The target was a bacterial protein of the SMP-30/gluconolactonase/LRE family, and the chain used here may be only one domain of it.

Target sequence: MYYIDTMVHNVRAFDYDNASGDISHERVVIPESQEMRMPDGMAIDADGNLWVAHFGGGCVRCWNPHTGQLIDQIDLPAKQITSCAFGGAELDTLFITSAAIGLDAAALAKQPLAGSLFAVKPGVRGVPTYRFAG

The binder was a minibinder of 75 residues.

Starting design: QREIFAFNPNLFGLPKVTLPGDPEALARAFRRRDPSIEVEFEFDPETGDDYIRAGRYLFRIREDDNGNFYAVRVR

The two are predicted to dock like this:
């Protein structure tokens, strides 16, 4: 079983015993993502894999939530990656935000695109995230 | 190789901005940077439209027939 820990901004897994109701073997599957708010730092693709923004890492990484394996990585020309989400008419586009706040002049000179929104086609589609408005 | 497109509020007029390979264009964008402007992605599930919010401005993200992304100011 997998869930997003919105207070710590990571993805955790645990085993659940249906007969007893016990929870065991809680573990972090995907490390904490910086500046993540619920749940805009992570996106799920059509294969069920998780794309996670890595603040300070300059990338978005794709993880298999069942195995914890790194499947793919998109490197960006900015270190402070804050979120990602699928969009586009076919949900085939990953939109990735970044921040320039906190960077001094020397750091900004090395990262002229800090604070940009990036768009990339990662080779996989997202899933519809909307529900019908009630 | 995946192409990466960038939308940066310091480039004025964000529409039809792809990730520039031109160092001079990047240097000009950096000189006009306002780091207080945050860029956020917004999706409207009822219309399927993608938006960029940049400070007080709202842009709709579009894709042309060649797969190039651009933004059109809507507010």
């Amino acid at each position: 079983m997998y869930y997003i820990d919105t207070m710590v901004h990571n993805v955790r897994a645990f085993d659940y015993d249906n007969a007893s109701g016990d929870i065991s073997h809680e573990r972090v599957v995907i490390p904490e993502s910086q500046e993540m708010r619920m749940p805009d730092g992570m996106a799920i693709d059509a294969d069920g894999n998780l794309w996670v923004a890595h603040f300070g890492g300059g990338c978005v990484r794709c993880w298999n939530p069942h195995t914890g394996q790194l499947i793919d990585q998109i490197d960006l020309p900015a270190k402070q990656i804050t979120s990602c989400a699928f969009g586009g008419a076919e949900l085939d586009t990953l939109f990735i935000t970044s921040a320039a706040i906190g960077l001094d002049a020397a750091a900004l000179a090395k990262q002229p695109l800090a604070g940009s929104l990036f768009a990339v086609k990662p080779g996989v589609r997202g899933v519809p995230t909307y529900r019908f408005a009630g | 190789q995946r192409e990466i497109f960038a939308f940066n509020p310091n480039l004025f007029g964000l529409p039809k901005v792809t990730l520039p390979g031109d160092p001079e264009a990047l240097a000009r964008a950096f000189r006009r940077r306002d780091p207080s402007i945050e860029v956020e992605f917004e999706f409207d599930p009822e219309t399927g439209d993608d938006y960029i919010r940049a400070g007080r401005y709202l842009f709709r993200i579009r894709e042309d027939d060649n797969g190039n992304f651009y933004a059109v100011r809507v507010r």

The site on the target was a patch of strands and the loops beside them. Its middle was largely nonpolar, with Ala85, Phe95, Leu117, Phe118 and Ala119. Charged residues, Asp72 and Lys121 among them, lay around it, and a loop from Gln111 to Ser116 offered exposed backbone. The binder laid its first strand along target residues 117 to 119, pairing backbone to backbone through its Phe5 and Phe7, while side chains from its other strands, its loops and its one helix reached the surroundings. Structures and binding outcomes alike came from computation; nothing was measured.

The first variant combined three mutations: arginine 33 to leucine, isoleucine 52 to lysine and glutamate 63 to glycine. With them, binding to the target would probably be badly compromised, and the starting sequence remained the working design. The binder's Arg33, in a loop, had hydrogen-bonded to the target backbone at Pro112 and Ala114; Ile52 had packed against Leu117, and Glu63 had paired with Lys121. The variant's own pose was too uncertain to read. A likely reason is that a charged lysine suits nonpolar Leu117 poorly, while the other two mutations removed charges that had partners.

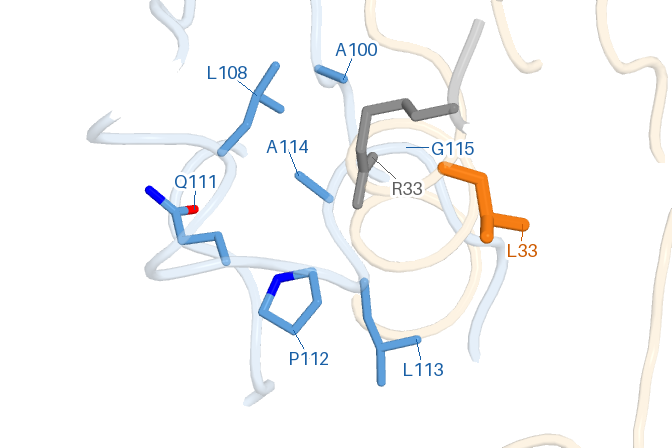
Arginine 33 to leucine, with the old side chain in gray, the new one in orange and target residues, including Leu108, Pro112 and Ala114, in blue. Only one of the repeated predictions is pictured each time, with dashes for its possible hydrogen bonds; the text goes by what most predictions agree on, which may be fewer bonds.

Next came leucine 11 to alanine, leucine 26 to valine and phenylalanine 69 to proline. The model said that this set would greatly weaken the interface with the target, so it was not kept. Leu11 had no steady contact to lose. Leu26, on the binder's helix, had packed on Leu113, and Phe69, on its last strand, had covered Thr93, Ala119 and Lys121. No trustworthy pose showed what replaced them. Proline fits poorly within a strand, which may have mattered most, though the three mutations were not separated.

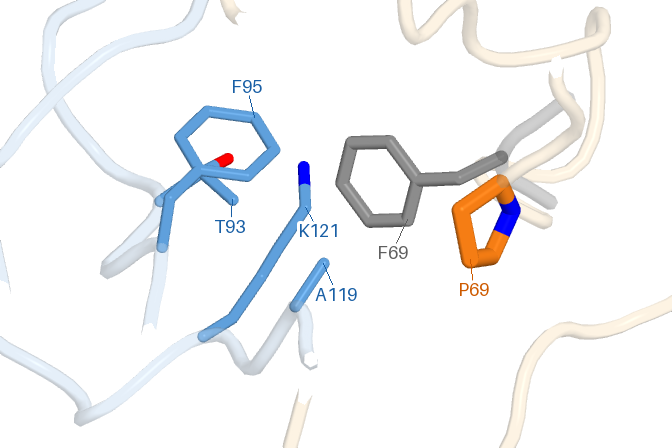
Phenylalanine 69 to proline, near target residues Thr93, Phe95, Ala119 and Lys121.

Another variant carried glutamate 3 to valine, leucine 26 to valine and proline 45 to phenylalanine. Scored against the working design, its predicted verdict was a heavy loss, and the design stayed as it was. Glu3 and Pro45, both in loops, had only grazed the target, at Ala119 and Val120 and at Tyr130 respectively. Leu26 had the firmer contact, on Leu113, and valine is a shorter side chain. The new contacts could not be assigned with confidence, and the old ones alone do not account for so large a drop.

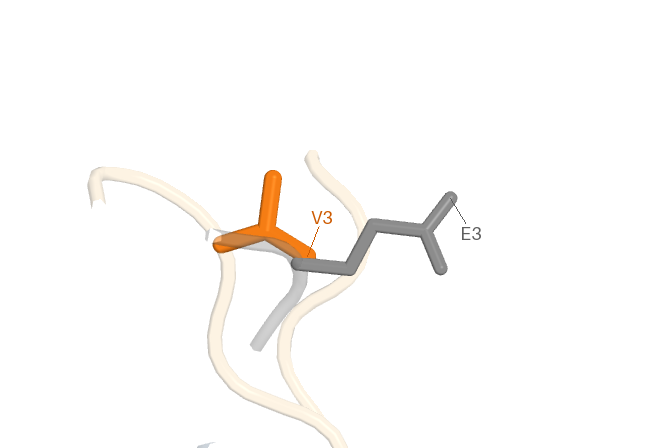
Glutamate 3 to valine, in a part of the binder with no target residue close enough to be drawn.

Two arginines were then replaced together: arginine 2 to valine and arginine 33 to tyrosine. From what the model said, the pair would likely diminish binding severely, and neither mutation was carried forward. Arg2, in the loop at the start of the binder, had formed a salt bridge with the target's Asp72, hydrogen-bonded to the backbone of Gln73 and Pro122, and packed on Ile74, Val120 and Pro122. Arg33 had held the backbone of Pro112 and Ala114. The predicted pose was unreliable, but valine can neither pair with an aspartate nor hydrogen-bond through its side chain, a plausible part of the loss.

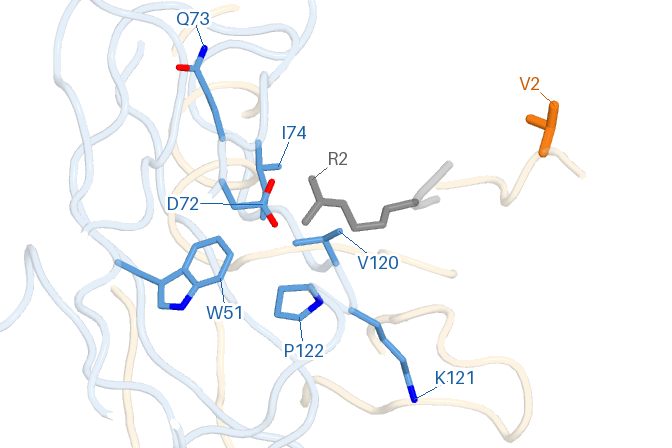
Arginine 2 to valine, among target residues Asp72, Gln73, Ile74, Val120 and Pro122.

The following variant joined isoleucine 4 to valine with glutamate 63 to leucine. In our computational screen it was predicted to bind much more weakly than the working design, which was retained. Ile4, in a loop, had packed on Leu76 and Phe118, and valine would keep that contact nonpolar while making it slightly smaller. Leucine at 63 was the sharper change in chemistry, since it gave up the negative charge facing Lys121. That may be the larger cause, but the model settled on no clear pose and the pair was not split.

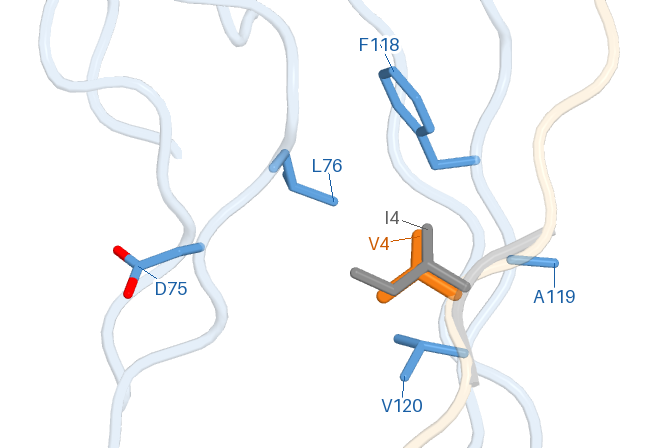
Isoleucine 4 to valine, beside target residues Leu76, Phe118 and Val120.

Arginine 33 to isoleucine was tested with isoleucine 52 to leucine. Status by prediction: affinity far below that of the working design, which went forward without them. At 52, on the fourth strand, one nonpolar side chain replaced another of the same size opposite Leu117. At 33, a long charged side chain that had bonded to the backbone of Pro112 and Ala114 gave way to one that cannot hydrogen-bond. The second change seems the likelier source of trouble, although the new arrangement could not be resolved.

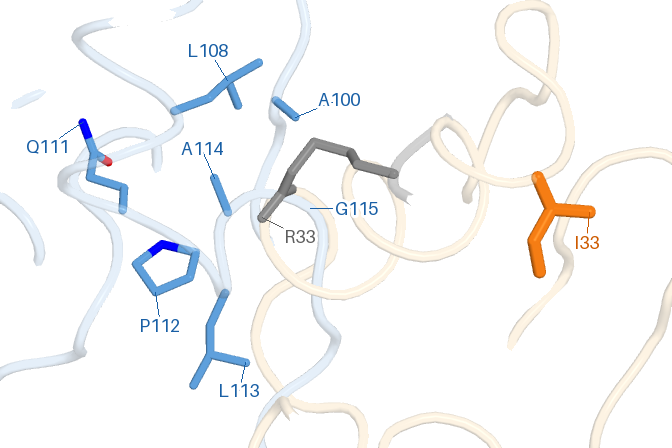
Arginine 33 to isoleucine, beside target residues Leu108, Pro112, Leu113 and Ala114.

Proline 9 to leucine and isoleucine 61 to threonine were then made together. If they were adopted, binding would probably be strongly compromised, and the working design was left alone. Pro9, in a loop, had made only slight contact with Gly115. Ile61, on the fifth strand, had packed against the aromatic ring of Phe95. Threonine is smaller and more polar, so it probably covered that ring less well, but without a dependable pose this remains an inference.

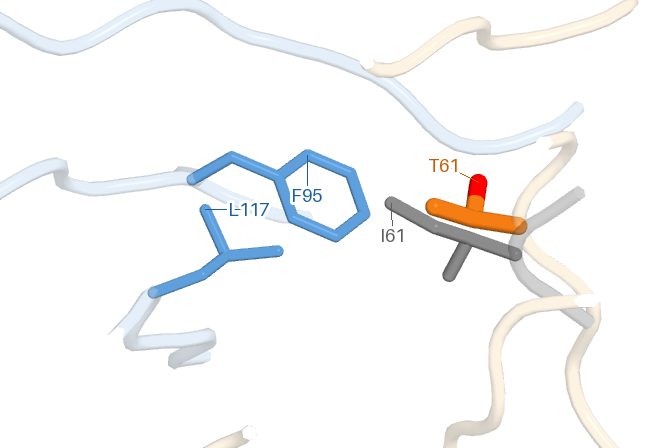
Isoleucine 61 to threonine, facing target residues Phe95 and Leu117.

Three loop positions changed in the next variant: asparagine 10 to aspartate, proline 15 to asparagine and proline 20 to glutamate. The model said that together they would strengthen the interface with the target, and this variant became the working design. None of the three residues had steady contact with the target before or after. Nearby, the binder's Val17 gained packing on Leu113 and Leu19 gained packing on Asp75 and Leu76, while Leu26 lost its contact with Leu113. These shifts do not show which mutation helped, or how.

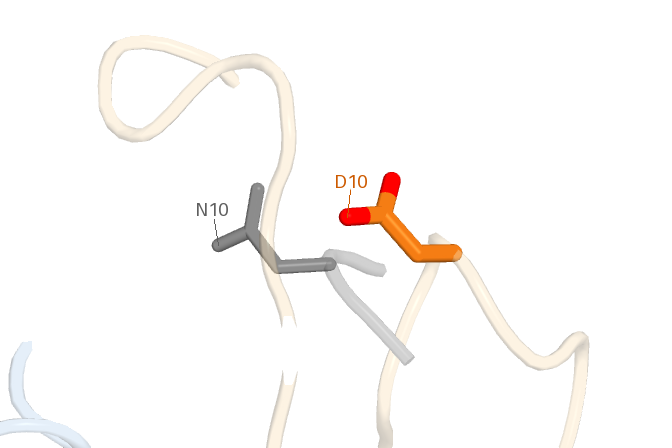
Asparagine 10 to aspartate, with no target residue close enough to be drawn.

Building on that, a variant carried leucine 14 to asparagine, proline 23 to alanine and arginine 32 to histidine. Scored by the model, it came out as a large loss and was dropped. Pro23, on the helix, had packed on Lys110, and Arg32, in a loop, had hydrogen-bonded to the backbone of Ala114; both contacts vanished, as did the light touch of Leu14 on Leu117 and Ala119. Leu19 also came away from Asp75 and Leu76. New packing by Ile4, Phe30 and Pro35 evidently did not compensate. Losing the arginine's hydrogen bond may have contributed.

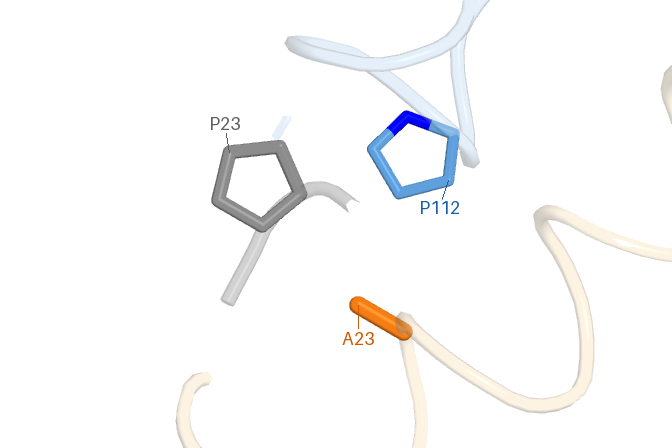
Proline 23 to alanine, near target residue Pro112.

Leucine 14 to tyrosine, leucine 19 to phenylalanine and isoleucine 61 to valine followed. From what the model said, this set would likely diminish binding by a wide margin, so the working design did not change. Leu19, in a loop, had packed on Asp75, Leu76 and Pro77, and Ile61 on Phe95, while Leu14 only brushed the surface. All three replacements were largely nonpolar, so polarity gives no simple explanation. Bulkier rings at 14 and 19 may have fitted badly, but the pose was too doubtful to tell.

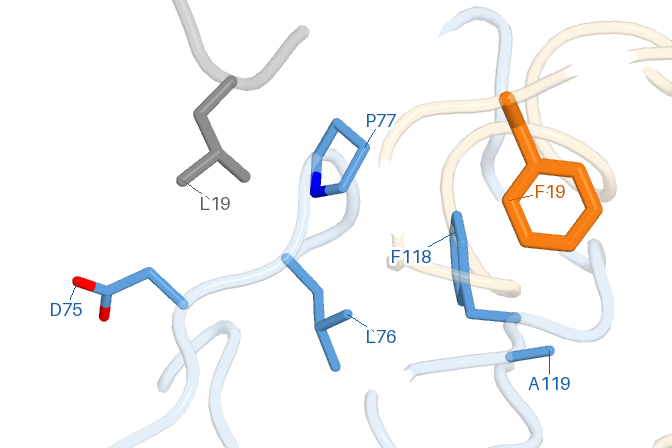
Leucine 19 to phenylalanine, beside target residues Asp75, Leu76 and Pro77.

Next, phenylalanine 7 to tyrosine, proline 23 to tyrosine and phenylalanine 69 to valine were combined. In our computational screen they were predicted to weaken binding greatly, and none was kept. Phe7 had paired with Leu117 through its backbone, which a change of side chain does not remove directly. Pro23 had packed on Lys110, and Phe69 on Thr93, Ala119 and Lys121. Valine has less surface than phenylalanine and no ring, a probable cost at 69, though the variant's contacts could not be established.

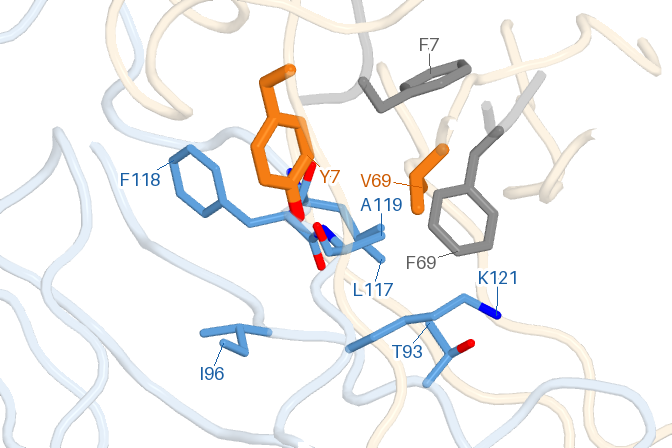
Phenylalanine 7 to tyrosine and phenylalanine 69 to valine, near target residues Thr93, Leu117, Ala119 and Lys121.

A further variant held arginine 2 to glutamine, valine 17 to phenylalanine and phenylalanine 41 to glutamate. Its predicted status was affinity much reduced from the working design, which stood. Arg2 had bridged to Asp72; glutamine is still polar but has no charge to offer. Phe41, on the third strand, had packed into the nonpolar group of Ala85, Phe95 and Leu117, where a glutamate would bring a charge with no evident partner. Val17 had touched Leu113. The first two changes probably both hurt, but no firm pose separated them.

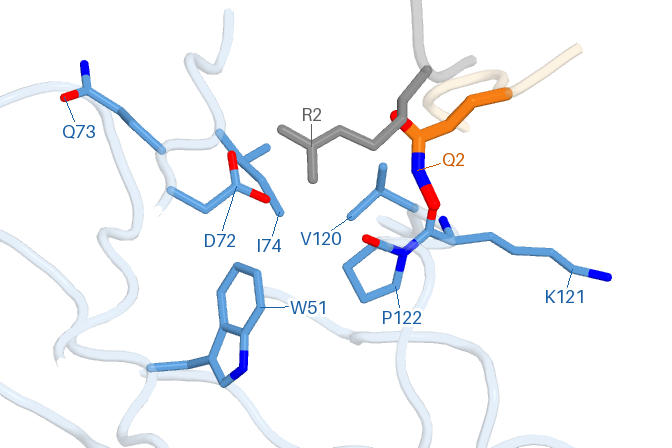
Arginine 2 to glutamine, among target residues Asp72, Gln73, Ile74 and Pro122.

Phenylalanine 30 to tyrosine, glutamate 38 to tyrosine and phenylalanine 41 to serine came next. If these mutations were made, binding would probably be severely compromised, and the working design was kept. Phe30, in a loop, had packed on Leu113, and Glu38 had no steady contact. At 41, small, polar serine took the place of the ring that had covered Ala85, Phe95 and Leu117. That lost nonpolar cover is the likeliest reason, even though the model gave no convincing view of the altered interface.

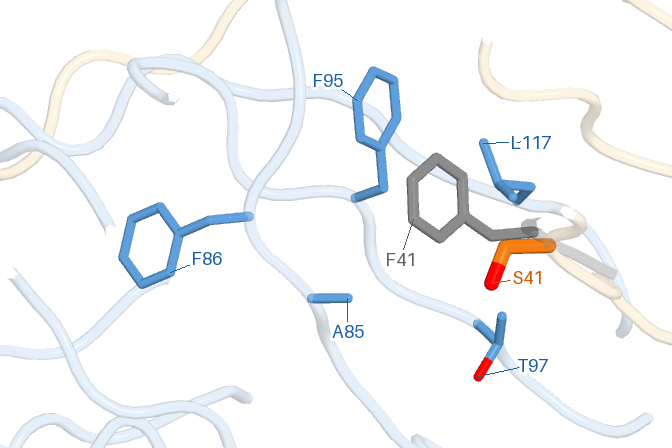
Phenylalanine 41 to serine, facing target residues Ala85, Phe95 and Leu117.

Phenylalanine 30 to alanine was paired with arginine 32 to glutamate. The model said that the pair would weaken the interface with the target considerably, and it was not carried forward. Here the contacts could be followed. Residue 30 exchanged its packing on Leu113 for packing on Pro112, residue 32 lost its hydrogen bond to the backbone of Ala114, and Leu19 left Leu76. Alanine offers far less surface than phenylalanine, and the arginine's bond was not replaced; either could have contributed.

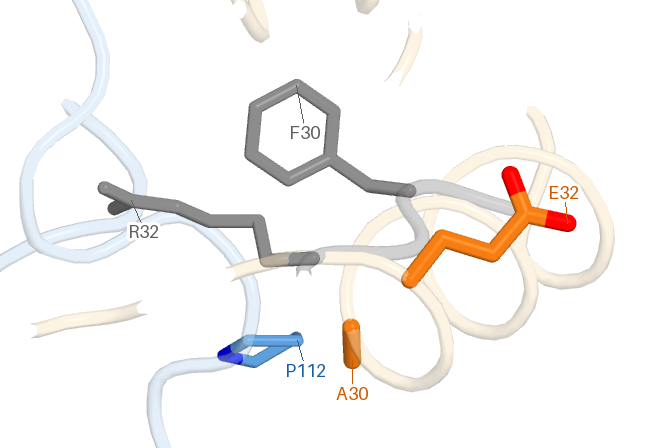
Phenylalanine 30 to alanine and arginine 32 to glutamate, near target residue Pro112.

Two mutations to acid followed, leucine 14 to glutamate and lysine 16 to glutamate. Scored against the working design, they gave a predicted gain, and both were carried forward. Neither new side chain had steady contact with the target; Leu14 had only skimmed Leu117 and Ala119, and Lys16 had touched nothing consistently. Elsewhere, the backbone of Phe7 gained a hydrogen bond to Ser116 and Leu26 packed on Leu113 again, while Val17 and Leu19 lost their contacts. The exchange does not clearly explain the gain.

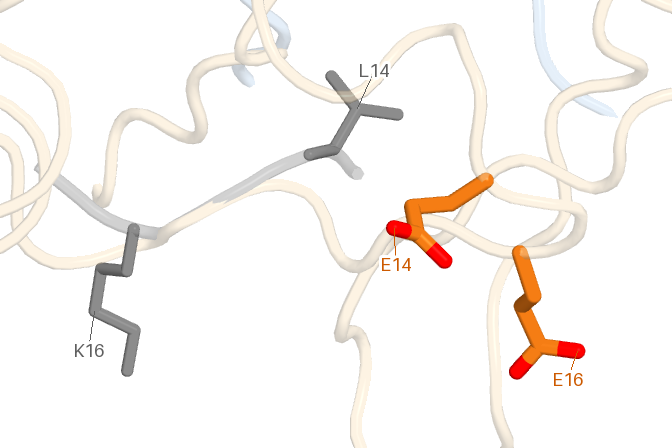
Leucine 14 to glutamate and lysine 16 to glutamate, with no target residue close enough to be drawn.

On this new background, arginine 33 to methionine was joined with glutamate 63 to threonine. From what the model said, the two would likely diminish binding sharply, and the working design held. Arg33 had still been bonded to the backbone of Pro112 and Ala114. Glu63 had paired with Lys121 while lying close to the target's Asp92, a like charge. Threonine would ease that repulsion but also give up the salt bridge, and methionine cannot replace the arginine's hydrogen bonds. Those losses probably outweighed any relief, though the pose was not reliable.

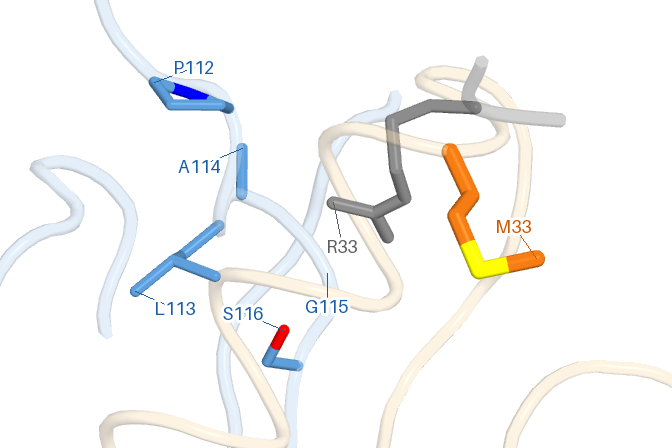
Arginine 33 to methionine, beside target residues Pro112, Leu113 and Ala114.

Phenylalanine 12 to leucine and phenylalanine 59 to tyrosine were then introduced. In our computational screen the pair was predicted to strengthen binding, and it entered the working design. Residue 12 lay in a loop and residue 59 on the fifth strand; neither had steady contact with the target before or after, and no other contact changed noticeably. The interface therefore offers no explanation, and the separate effects of the two mutations remain unknown.

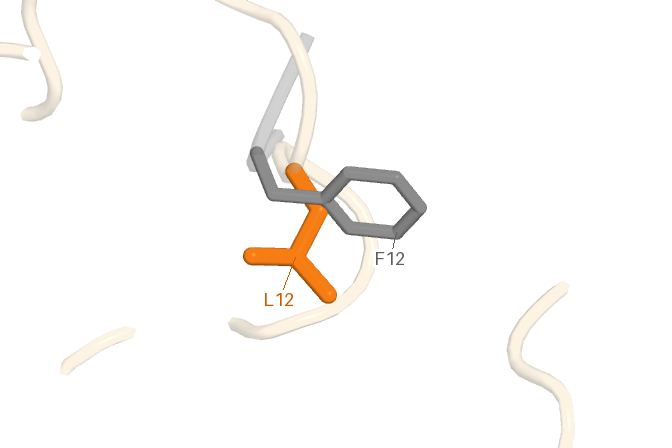
Phenylalanine 12 to leucine, with no target residue close enough to be drawn.

Another variant took arginine 31 to leucine, proline 45 to asparagine and aspartate 50 to histidine. Its predicted status was affinity far below the working design, and it was set aside. Leucine 31 gained packing on Pro112, and asparagine 45 packed on Arg131, which proline had merely skirted. Asp50, on the fourth strand, had packed on Gly87 and Phe95 and hydrogen-bonded to the backbone of Gly88; histidine bonded to the backbone of Phe86 instead. Val39 lost Leu117, and Phe69 moved from Ala119 to Phe95. Losing the aspartate's contacts may have outweighed the gains.

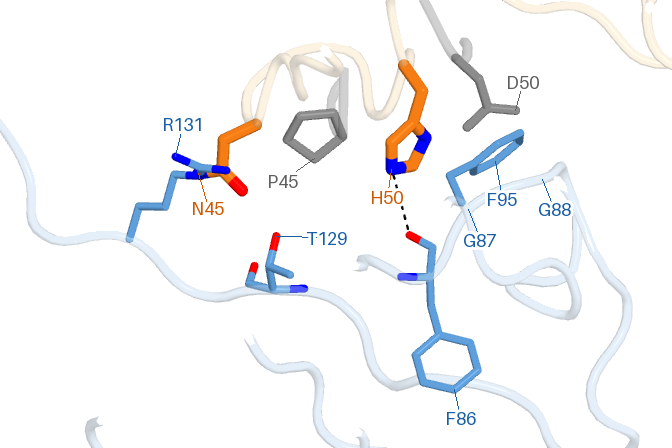
Aspartate 50 to histidine and proline 45 to asparagine, near target residues Phe86, Gly88, Phe95 and Arg131.

The best design overall was thus the working design that already held leucine 12 and tyrosine 59, together with aspartate 10, glutamate 14, asparagine 15, glutamate 16 and glutamate 20. It was predicted to bind far better than the starting design, with a confidently modelled interface.

Final design: QREIFAFNPDLLGENEVTLEGDPEALARAFRRRDPSIEVEFEFDPETGDDYIRAGRYLYRIREDDNGNFYAVRVR

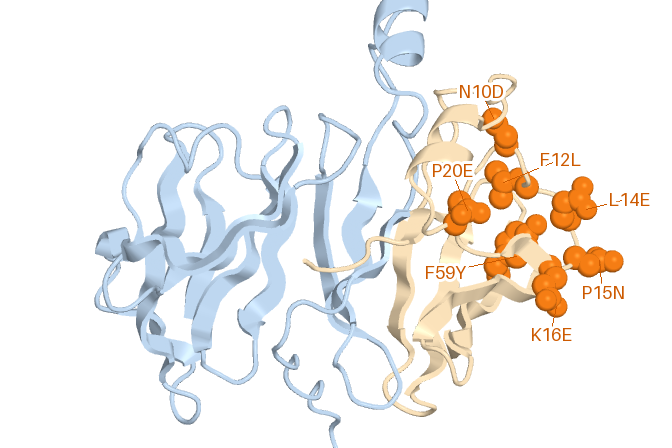
The whole final complex, with the target in pale blue, the binder in pale orange and the side chains that differ from the start as orange spheres.

The predictions favor a binder that pairs its first strand with Leu117 and Ala119 and meets the nonpolar center with nonpolar side chains. Position 41 appears to want a large aromatic one, since glutamate and serine both appeared in much weaker variants. Phenylalanine at 69 and isoleucine at 61 are also favored, with less certainty. Around that center, charge should match its partner: arginine at 2 for Asp72, glutamate at 63 for Lys121. Arginine at 33 suits the exposed backbone of Pro112 and Ala114; leucine, tyrosine, isoleucine and methionine there all came with large predicted losses. Arginine at 32 and aspartate at 50 also look worth keeping for their backbone hydrogen bonds. Because these mutations were always tested in company, each lesson is a strong hint, not an isolated result. What to avoid is stripping charge from residues that have a partner, or placing charge against the nonpolar center. The predicted gains came from positions without steady target contact, several of them made acidic, so such places seem the safer ones to vary, even though the contacts do not say why.